An isoleucine on a β-strand, with a leucine and a methionine close by, gives this site its hydrophobic character. Polar and charged residues surround it. The target is a bacterial GTP-binding protein TrmE N-terminal domain-containing protein, and the design is a 79-residue helical minibinder.

Target sequence: MNDLDTIASISTAIGMGAIGIIRVSGDRAIEIVDKIFKTSSKKTLIDMSTHTIHYGHIVDQNNEVIDEVLVMLMKAPRTFTREDVVEINCHGGIVPMELILMNIIKNGARIAERGEFTKRAFLNGRIDLSQVEAVMDIIEAKTELSLKQAIKSWN

Starting design: PPEPATIEGLRRLIDRMAAAETEEERLEVFKEYIRLAGKYSGGDDELNEPLTQIDPMKASTEELVAVMREVADRLEALQ

All structures here are computed, so every effect on binding is a prediction and none is a measurement. Each variant is made from, and compared with, the best design so far, called the parent. Edits are always in the binder, and target residues are identified as such.

## Variant 1

D55N and M57K alter the loop after binder helix 3, where D55 forms a salt bridge with target R78 and packs on target H51, and M57 contacts target M72. The calculation strongly disfavors the pair. N55 stays against the histidine but loses the salt bridge, and K57 only grazes the methionine. Removing an acid and adding a base near the arginine probably makes the charges less complementary.

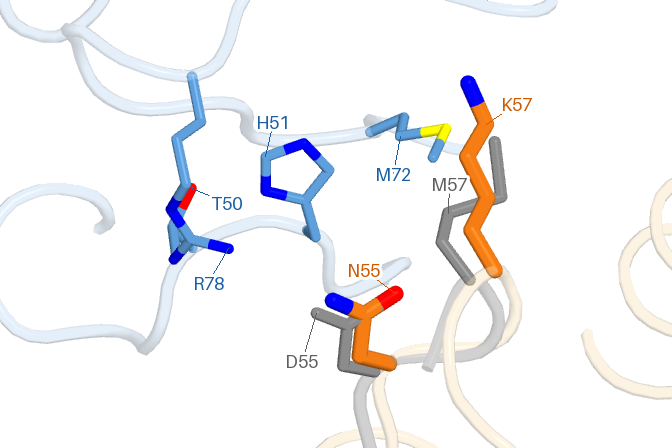
D55N and M57K near target H51, M72 and R78, with old side chains in gray, new ones in orange and target residues in blue. Only one of the repeated predictions is pictured each time, with dashes for its possible hydrogen bonds; the text goes by what most predictions agree on, which may be fewer bonds.

## Variant 2

R35N replaces a helix 2 arginine lying on target L70 and H91, and P56E replaces a loop proline against target I53. This variant ranks far worse, and no reliable pose emerges. Both edits put polar groups at hydrophobic contacts, which may explain the result.

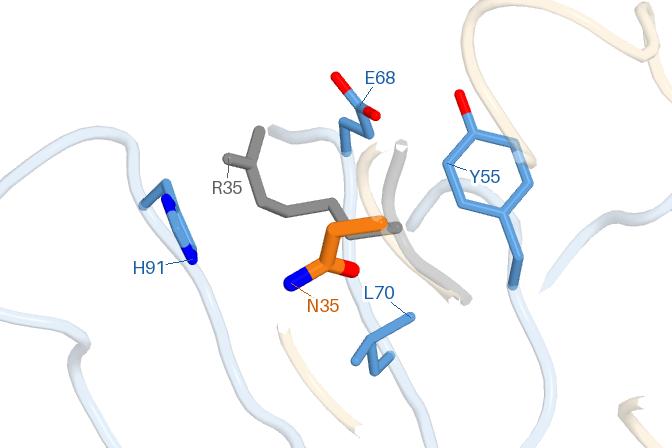
R35N, laid onto the parent's pose, near target Y55, E68, L70 and H91.

## Variant 3

D45E lengthens a helix 3 residue that hydrogen-bonds with target S40 and S41, while P56Y replaces the proline on target I53. The result ranks better and becomes the parent. E45 keeps bonds to both serines. Y56 spreads across target H51, T52, I53 and M72, and its backbone hydrogen-bonds to that of the histidine. Binder L27 and K31 also reach target M72. Tyrosine supplies a broad ring and the backbone NH that proline lacks, a plausible source of the gain, though neither edit is tested alone.

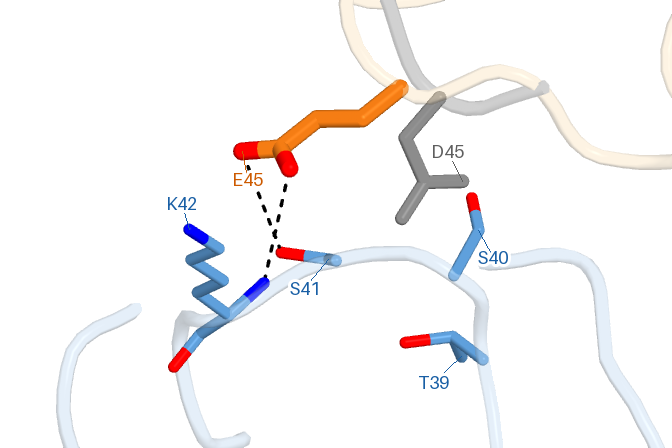
D45E beside target T39, S40, S41 and K42.

## Variant 4

F30L shrinks a helix 2 side chain resting on target I53, and G43I replaces a loop glycine whose backbone bonds to target S40. Together they are disfavored by the calculation. L30 still meets the isoleucine, but binder K31 no longer does, and I43 loses the serine bond. A branched residue may not suit the loop shape that glycine allows.

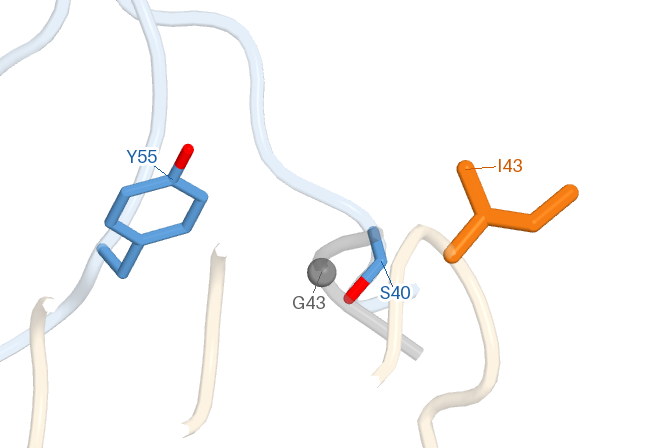
G43I near target S40 and Y55.

## Variant 5

K39R changes a helix 2 lysine that lies on target Y55 and pairs with target E68. E45P removes the glutamate bonded to target S40 and S41. The ranking hardly moves, and the parent stays. R39 preserves the salt bridge, while P45 sits against both serines without hydrogen bonds, suggesting that those bonds add little.

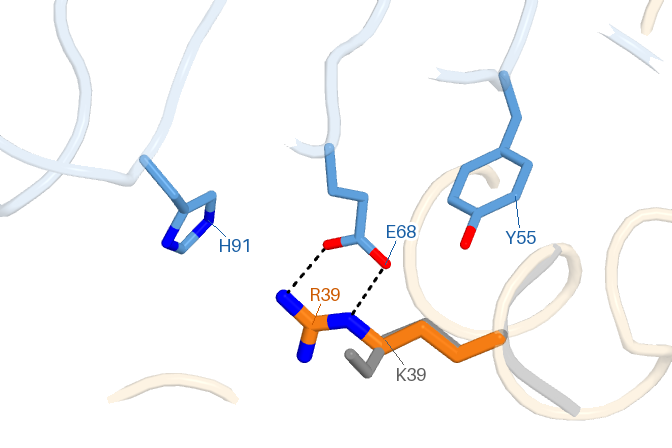
K39R with target Y55, E68 and H91.

## Variant 6

D55W removes the acid paired with target R78, and Y56I removes the ring covering target H51, T52, I53 and M72. The variant ranks far worse and cannot be placed with confidence. Losing a charge pair and a broad contact side by side probably leaves this loop poorly anchored.

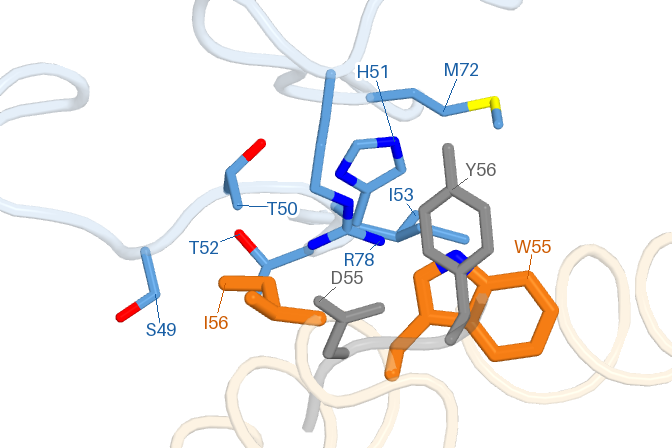
D55W and Y56I, laid onto the parent's pose, near target H51, I53, M72 and R78.

## Variant 7

In helix 2, L27F enlarges a contact with target M72, and I34E puts an acid where isoleucine meets target I53 and L70. The calculation disfavors this heavily, giving no dependable pose. Burying a carboxylate against aliphatic side chains is the likely cost, although the phenylalanine may contribute.

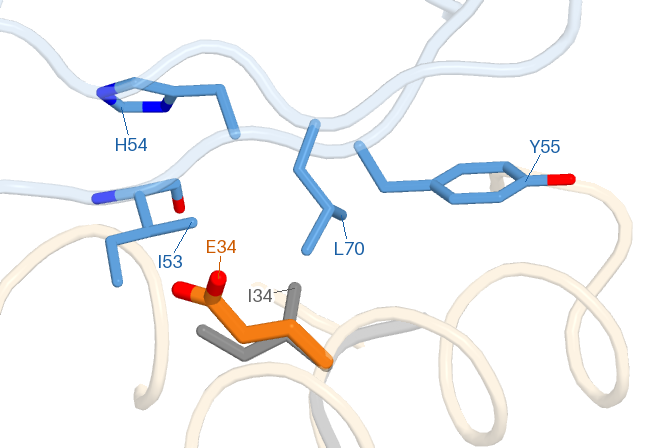
I34E, laid onto the parent's pose, near target I53, H54, Y55 and L70.

## Variant 8

G38F, D44I and T52S change marginal contacts: G38 with target Y55, D44 with target S40, and binder T52 with the strand around target I53. The combination ranks far worse. F38 touches a wide area including target Y55, L70 and H91, and S52 gains a backbone bond to target I53. However, the binder shifts, and its K31 leaves target I53 and L70. A ring in place of glycine may wedge helix 2 out of position despite the added contacts.

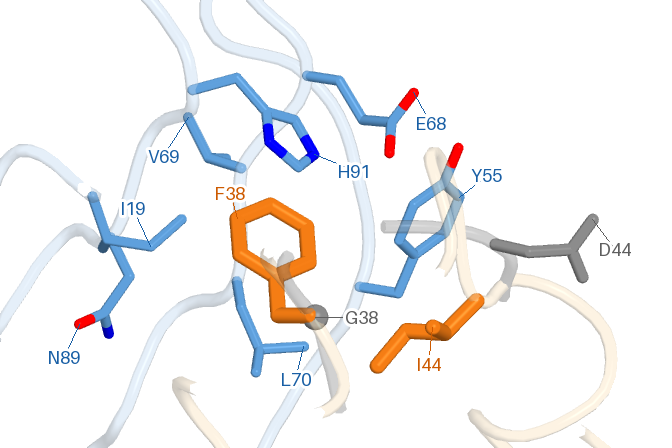
G38F and D44I, with the parent laid onto the new pose, near target Y55, E68, L70 and H91.

## Variant 9

F30V shortens the residue on target I53, R35L replaces the arginine on target L70 and H91, and D44P alters a residue just brushing target S40. This set ranks worse than the parent. L35 extends its contacts to target Y55 and E68, and P44 remains peripheral. V30 scarcely reaches target I53, which binder K31 also leaves, so thinner packing there may be responsible.

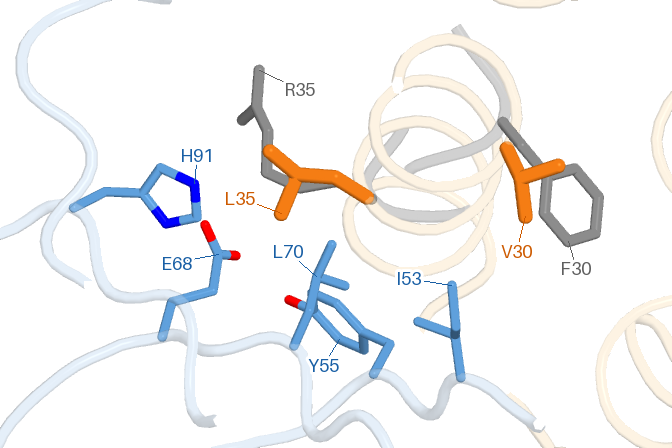
R35L and F30V with target I53, Y55, E68, L70 and H91.

## Variant 10

R35F replaces the same arginine on target L70 and H91. It comes with N48M, at a helix 3 position without steady target contact, and M57E, at a residue now lying against target H51. The calculation favors this variant, and all three edits are carried forward. F35 covers target Y55, E68, L70 and H91, while M48 only skims the tyrosine. E57 hydrogen-bonds to target H51 and forms a salt bridge with target R78. Aromatic packing and better charge matching could both help, but their shares are unresolved.

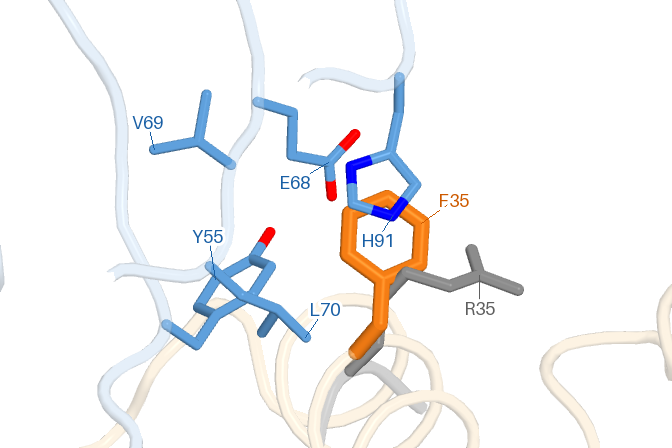
R35F among target Y55, E68, V69, L70 and H91.

## Variant 11

L27V and E28T shorten helix 2 residues touching target M72 and M16, respectively, and E45Y replaces the glutamate at target S40 and S41. The variant ranks level with the parent, which is retained. V27 and T28 largely withdraw from the methionines, and Y45 keeps the backbone bond to target S40 but loses the bond to target S41. These outlying side chains appear to matter little.

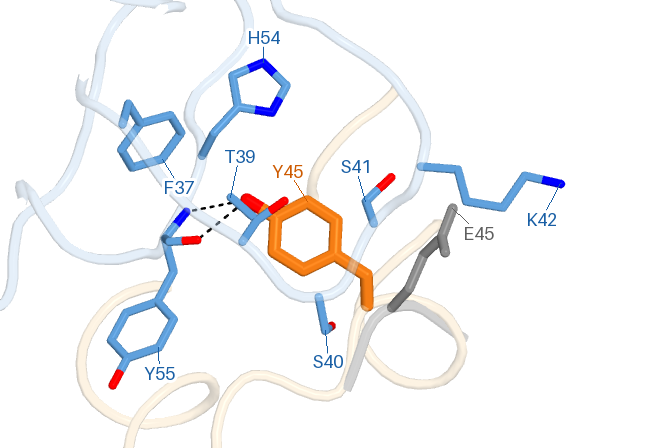
Position 45 with the edit E45Y, near target S40, S41, K42 and Y55.

## Variant 12

K31F replaces a lysine that packs on target L70 and M72 and hydrogen-bonds to target N89. I34Y enlarges the residue on target I53 and L70, and E45Q neutralizes the acid by target S40 and S41. A far worse ranking follows. All three new residues make additional contacts, including a bond from Y34 to the backbone of target I53. The asparagine bond and binder L27's contact with target M72 disappear. The contacts do not clearly explain so large a drop, though two new rings may crowd the helix face.

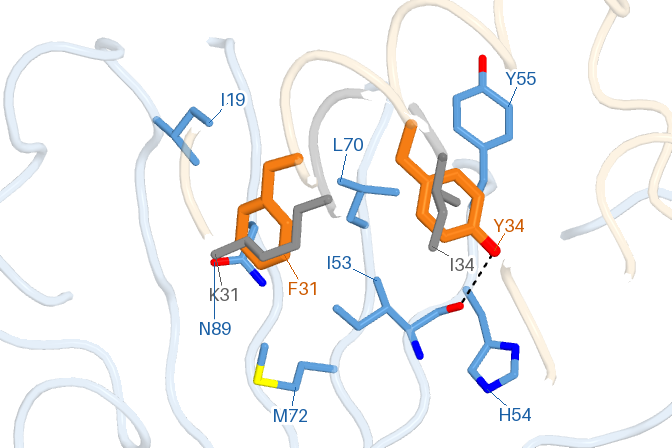
K31F and I34Y with target I53, Y55, L70, M72 and N89.

## Variant 13

L27M and E28T change the residues against target M72 and M16. The calculation is essentially indifferent, so neither edit is kept. M27 lightly touches target I53 and M72, and T28 has no steady partner, again suggesting a tolerant edge.

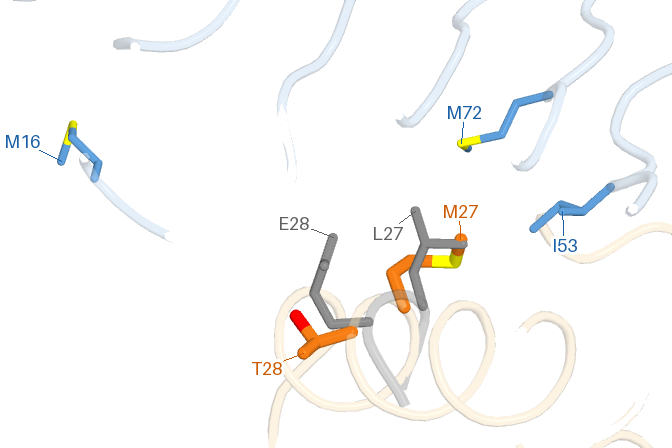
L27M and E28T near target M16, I53 and M72.

## Variant 14

Y33F affects a residue with no steady target contact, and T52S one that only skirts target T52, I53 and H54. The ranking is about the same, and the parent stands. Neither edit changes those contacts. This tolerance of serine suggests that the large drop in variant 8 comes from G38F or D44I.

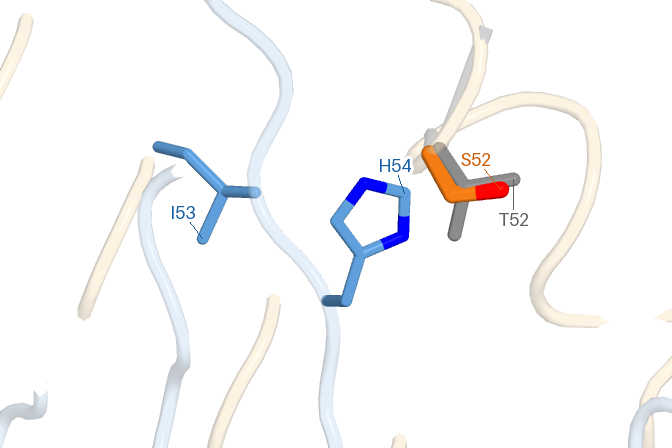
T52S beside target I53 and H54.

## Variant 15

K31W replaces the lysine on target L70, M72 and N89. Y56V removes the ring spanning target H51 to I53 and M72, and K58P removes a positive charge near target R78. The calculation disfavors the trio. W31 adds packing on target I53 but loses the asparagine bond, and P58 barely reaches the arginine. V56 retains its backbone bond yet packs only on target I53, suggesting that the ring matters beyond that bond.

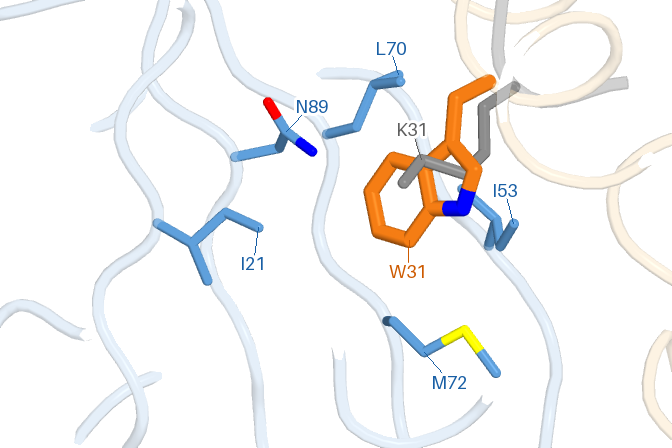
K31W with target I21, I53, L70, M72 and N89.

## Variant 16

E45D shortens the acid at target S40 and S41, P50K changes a helix 3 residue without steady target contact, and K58R keeps a positive charge beside target R78. The variant ranks neither better nor worse and is set aside. D45 keeps the backbone bond to target S40, K50 finds no partner, and R58 behaves like the lysine. That aspartate serves here points to P56Y as the likelier contributor in variant 3.

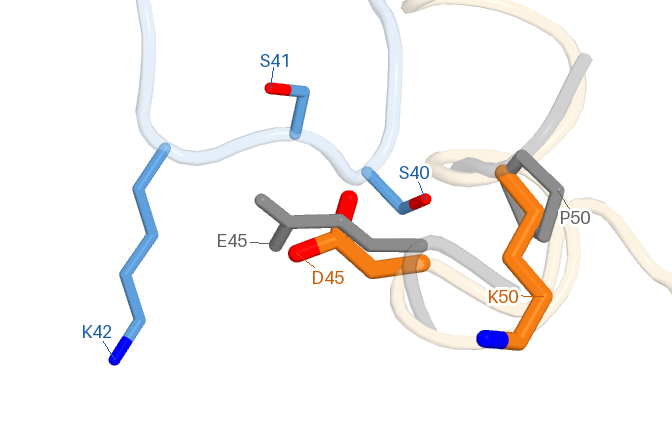
E45D and P50K, shown with target S40, S41 and K42.

## Variant 17

K31V shortens the residue on target L70, M72 and N89, and D55L removes the aspartate paired with target R78. These edits rank far worse. V31 packs only on target M16 and L70, and L55 forms no salt bridge. Neighboring binder Y56 loses its backbone bond to target H51 and its contact with target M72, so the aspartate may help position the whole loop.

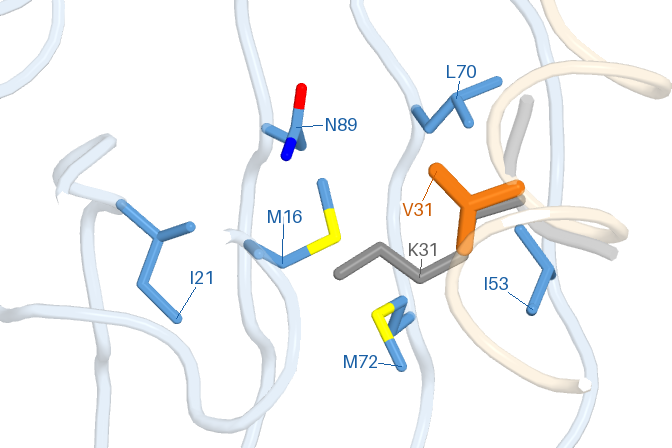
K31V near target M16, I53, L70, M72 and N89.

## Variant 18

K31L replaces the lysine bonded to target N89, and Y56F removes the hydroxyl from the ring on target H51, T52, I53 and M72. The calculation shows no clear preference, leaving the parent in place. L31 packs on target I14, I53, L70 and M72 without the asparagine bond. F56 preserves the tyrosine's contacts and adds target M74. Nonpolar packing seems sufficient for both side chains.

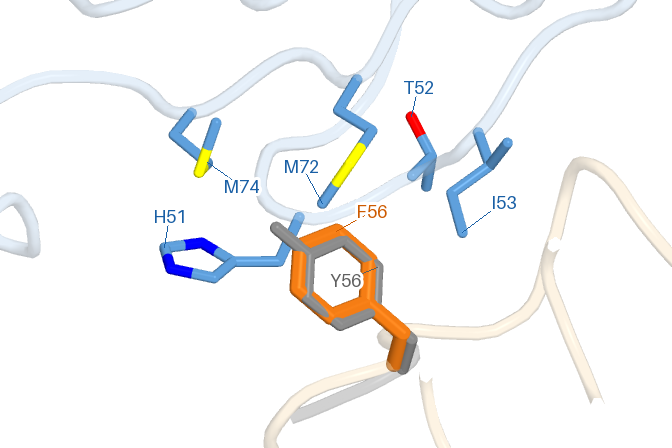
Y56F against target H51, T52, I53, M72 and M74.

## Variant 19

E28K reverses the charge beside target M16, E57P removes the acid bonded to target H51 and R78, and K58Q removes the positive charge near that arginine. The variant ranks about even with the parent and is not adopted. K28 has no steady contact, P57 still packs on the histidine, and Q58 only grazes the arginine. Either the E57 salt bridge is dispensable, or relief of the K58 repulsion offsets its loss.

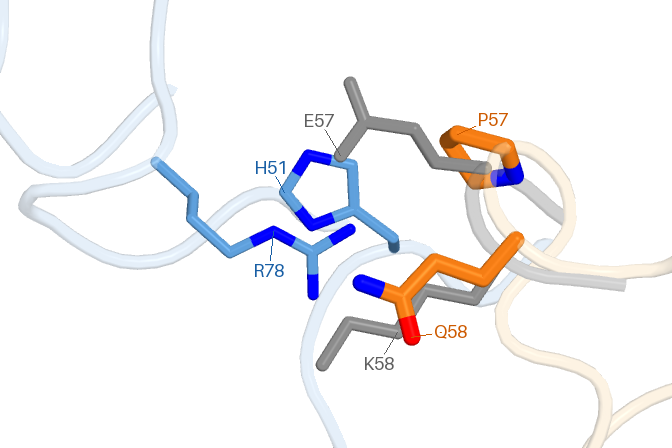
E57P and K58Q beside target H51 and R78.

## What the predictions favor

Variant 10 is the best design overall. It carries R35F, D45E, N48M, P56Y and M57E, ranks far better than the start, and has a confidently predicted interface.

Final design: PPEPATIEGLRRLIDRMAAAETEEERLEVFKEYIFLAGKYSGGDEELMEPLTQIDYEKASTEELVAVMREVADRLEALQ

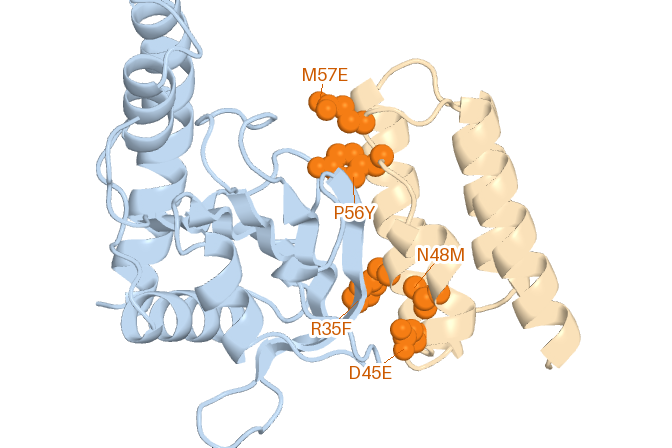
The final complex, with the target in pale blue, the binder in pale orange and side chains that differ from the start as orange spheres.

Because the edits come in groups, preferences at individual positions are inferences. The predictions favor close nonpolar coverage of target I53, L70 and M72 by binder helix 2 and the loop after helix 3. In the binder, this means phenylalanine at 30, isoleucine at 34, lysine or leucine at 31, and tyrosine or phenylalanine at 56, whose backbone also bonds to target H51. Phenylalanine at 35 suits the neighboring surface around target Y55 and H91.

At the margins, the predictions favor binder D55 opposite target R78, since every variant that replaces it ranks far worse. Glutamate at binder position 57 fits there but appears optional. Lysine or arginine at 39 pairs with target E68, although no variant tests removing that charge. Binder positions 27, 28, 45 and 58 accept several kinds of side chain.

The changes to avoid in the binder are acids at 34 or 56, smaller side chains at 30 or 56, large rings at 31 or 34, and bulk in place of the glycines at 38 and 43. On this target, additional contacts alone do not imply stronger predicted binding.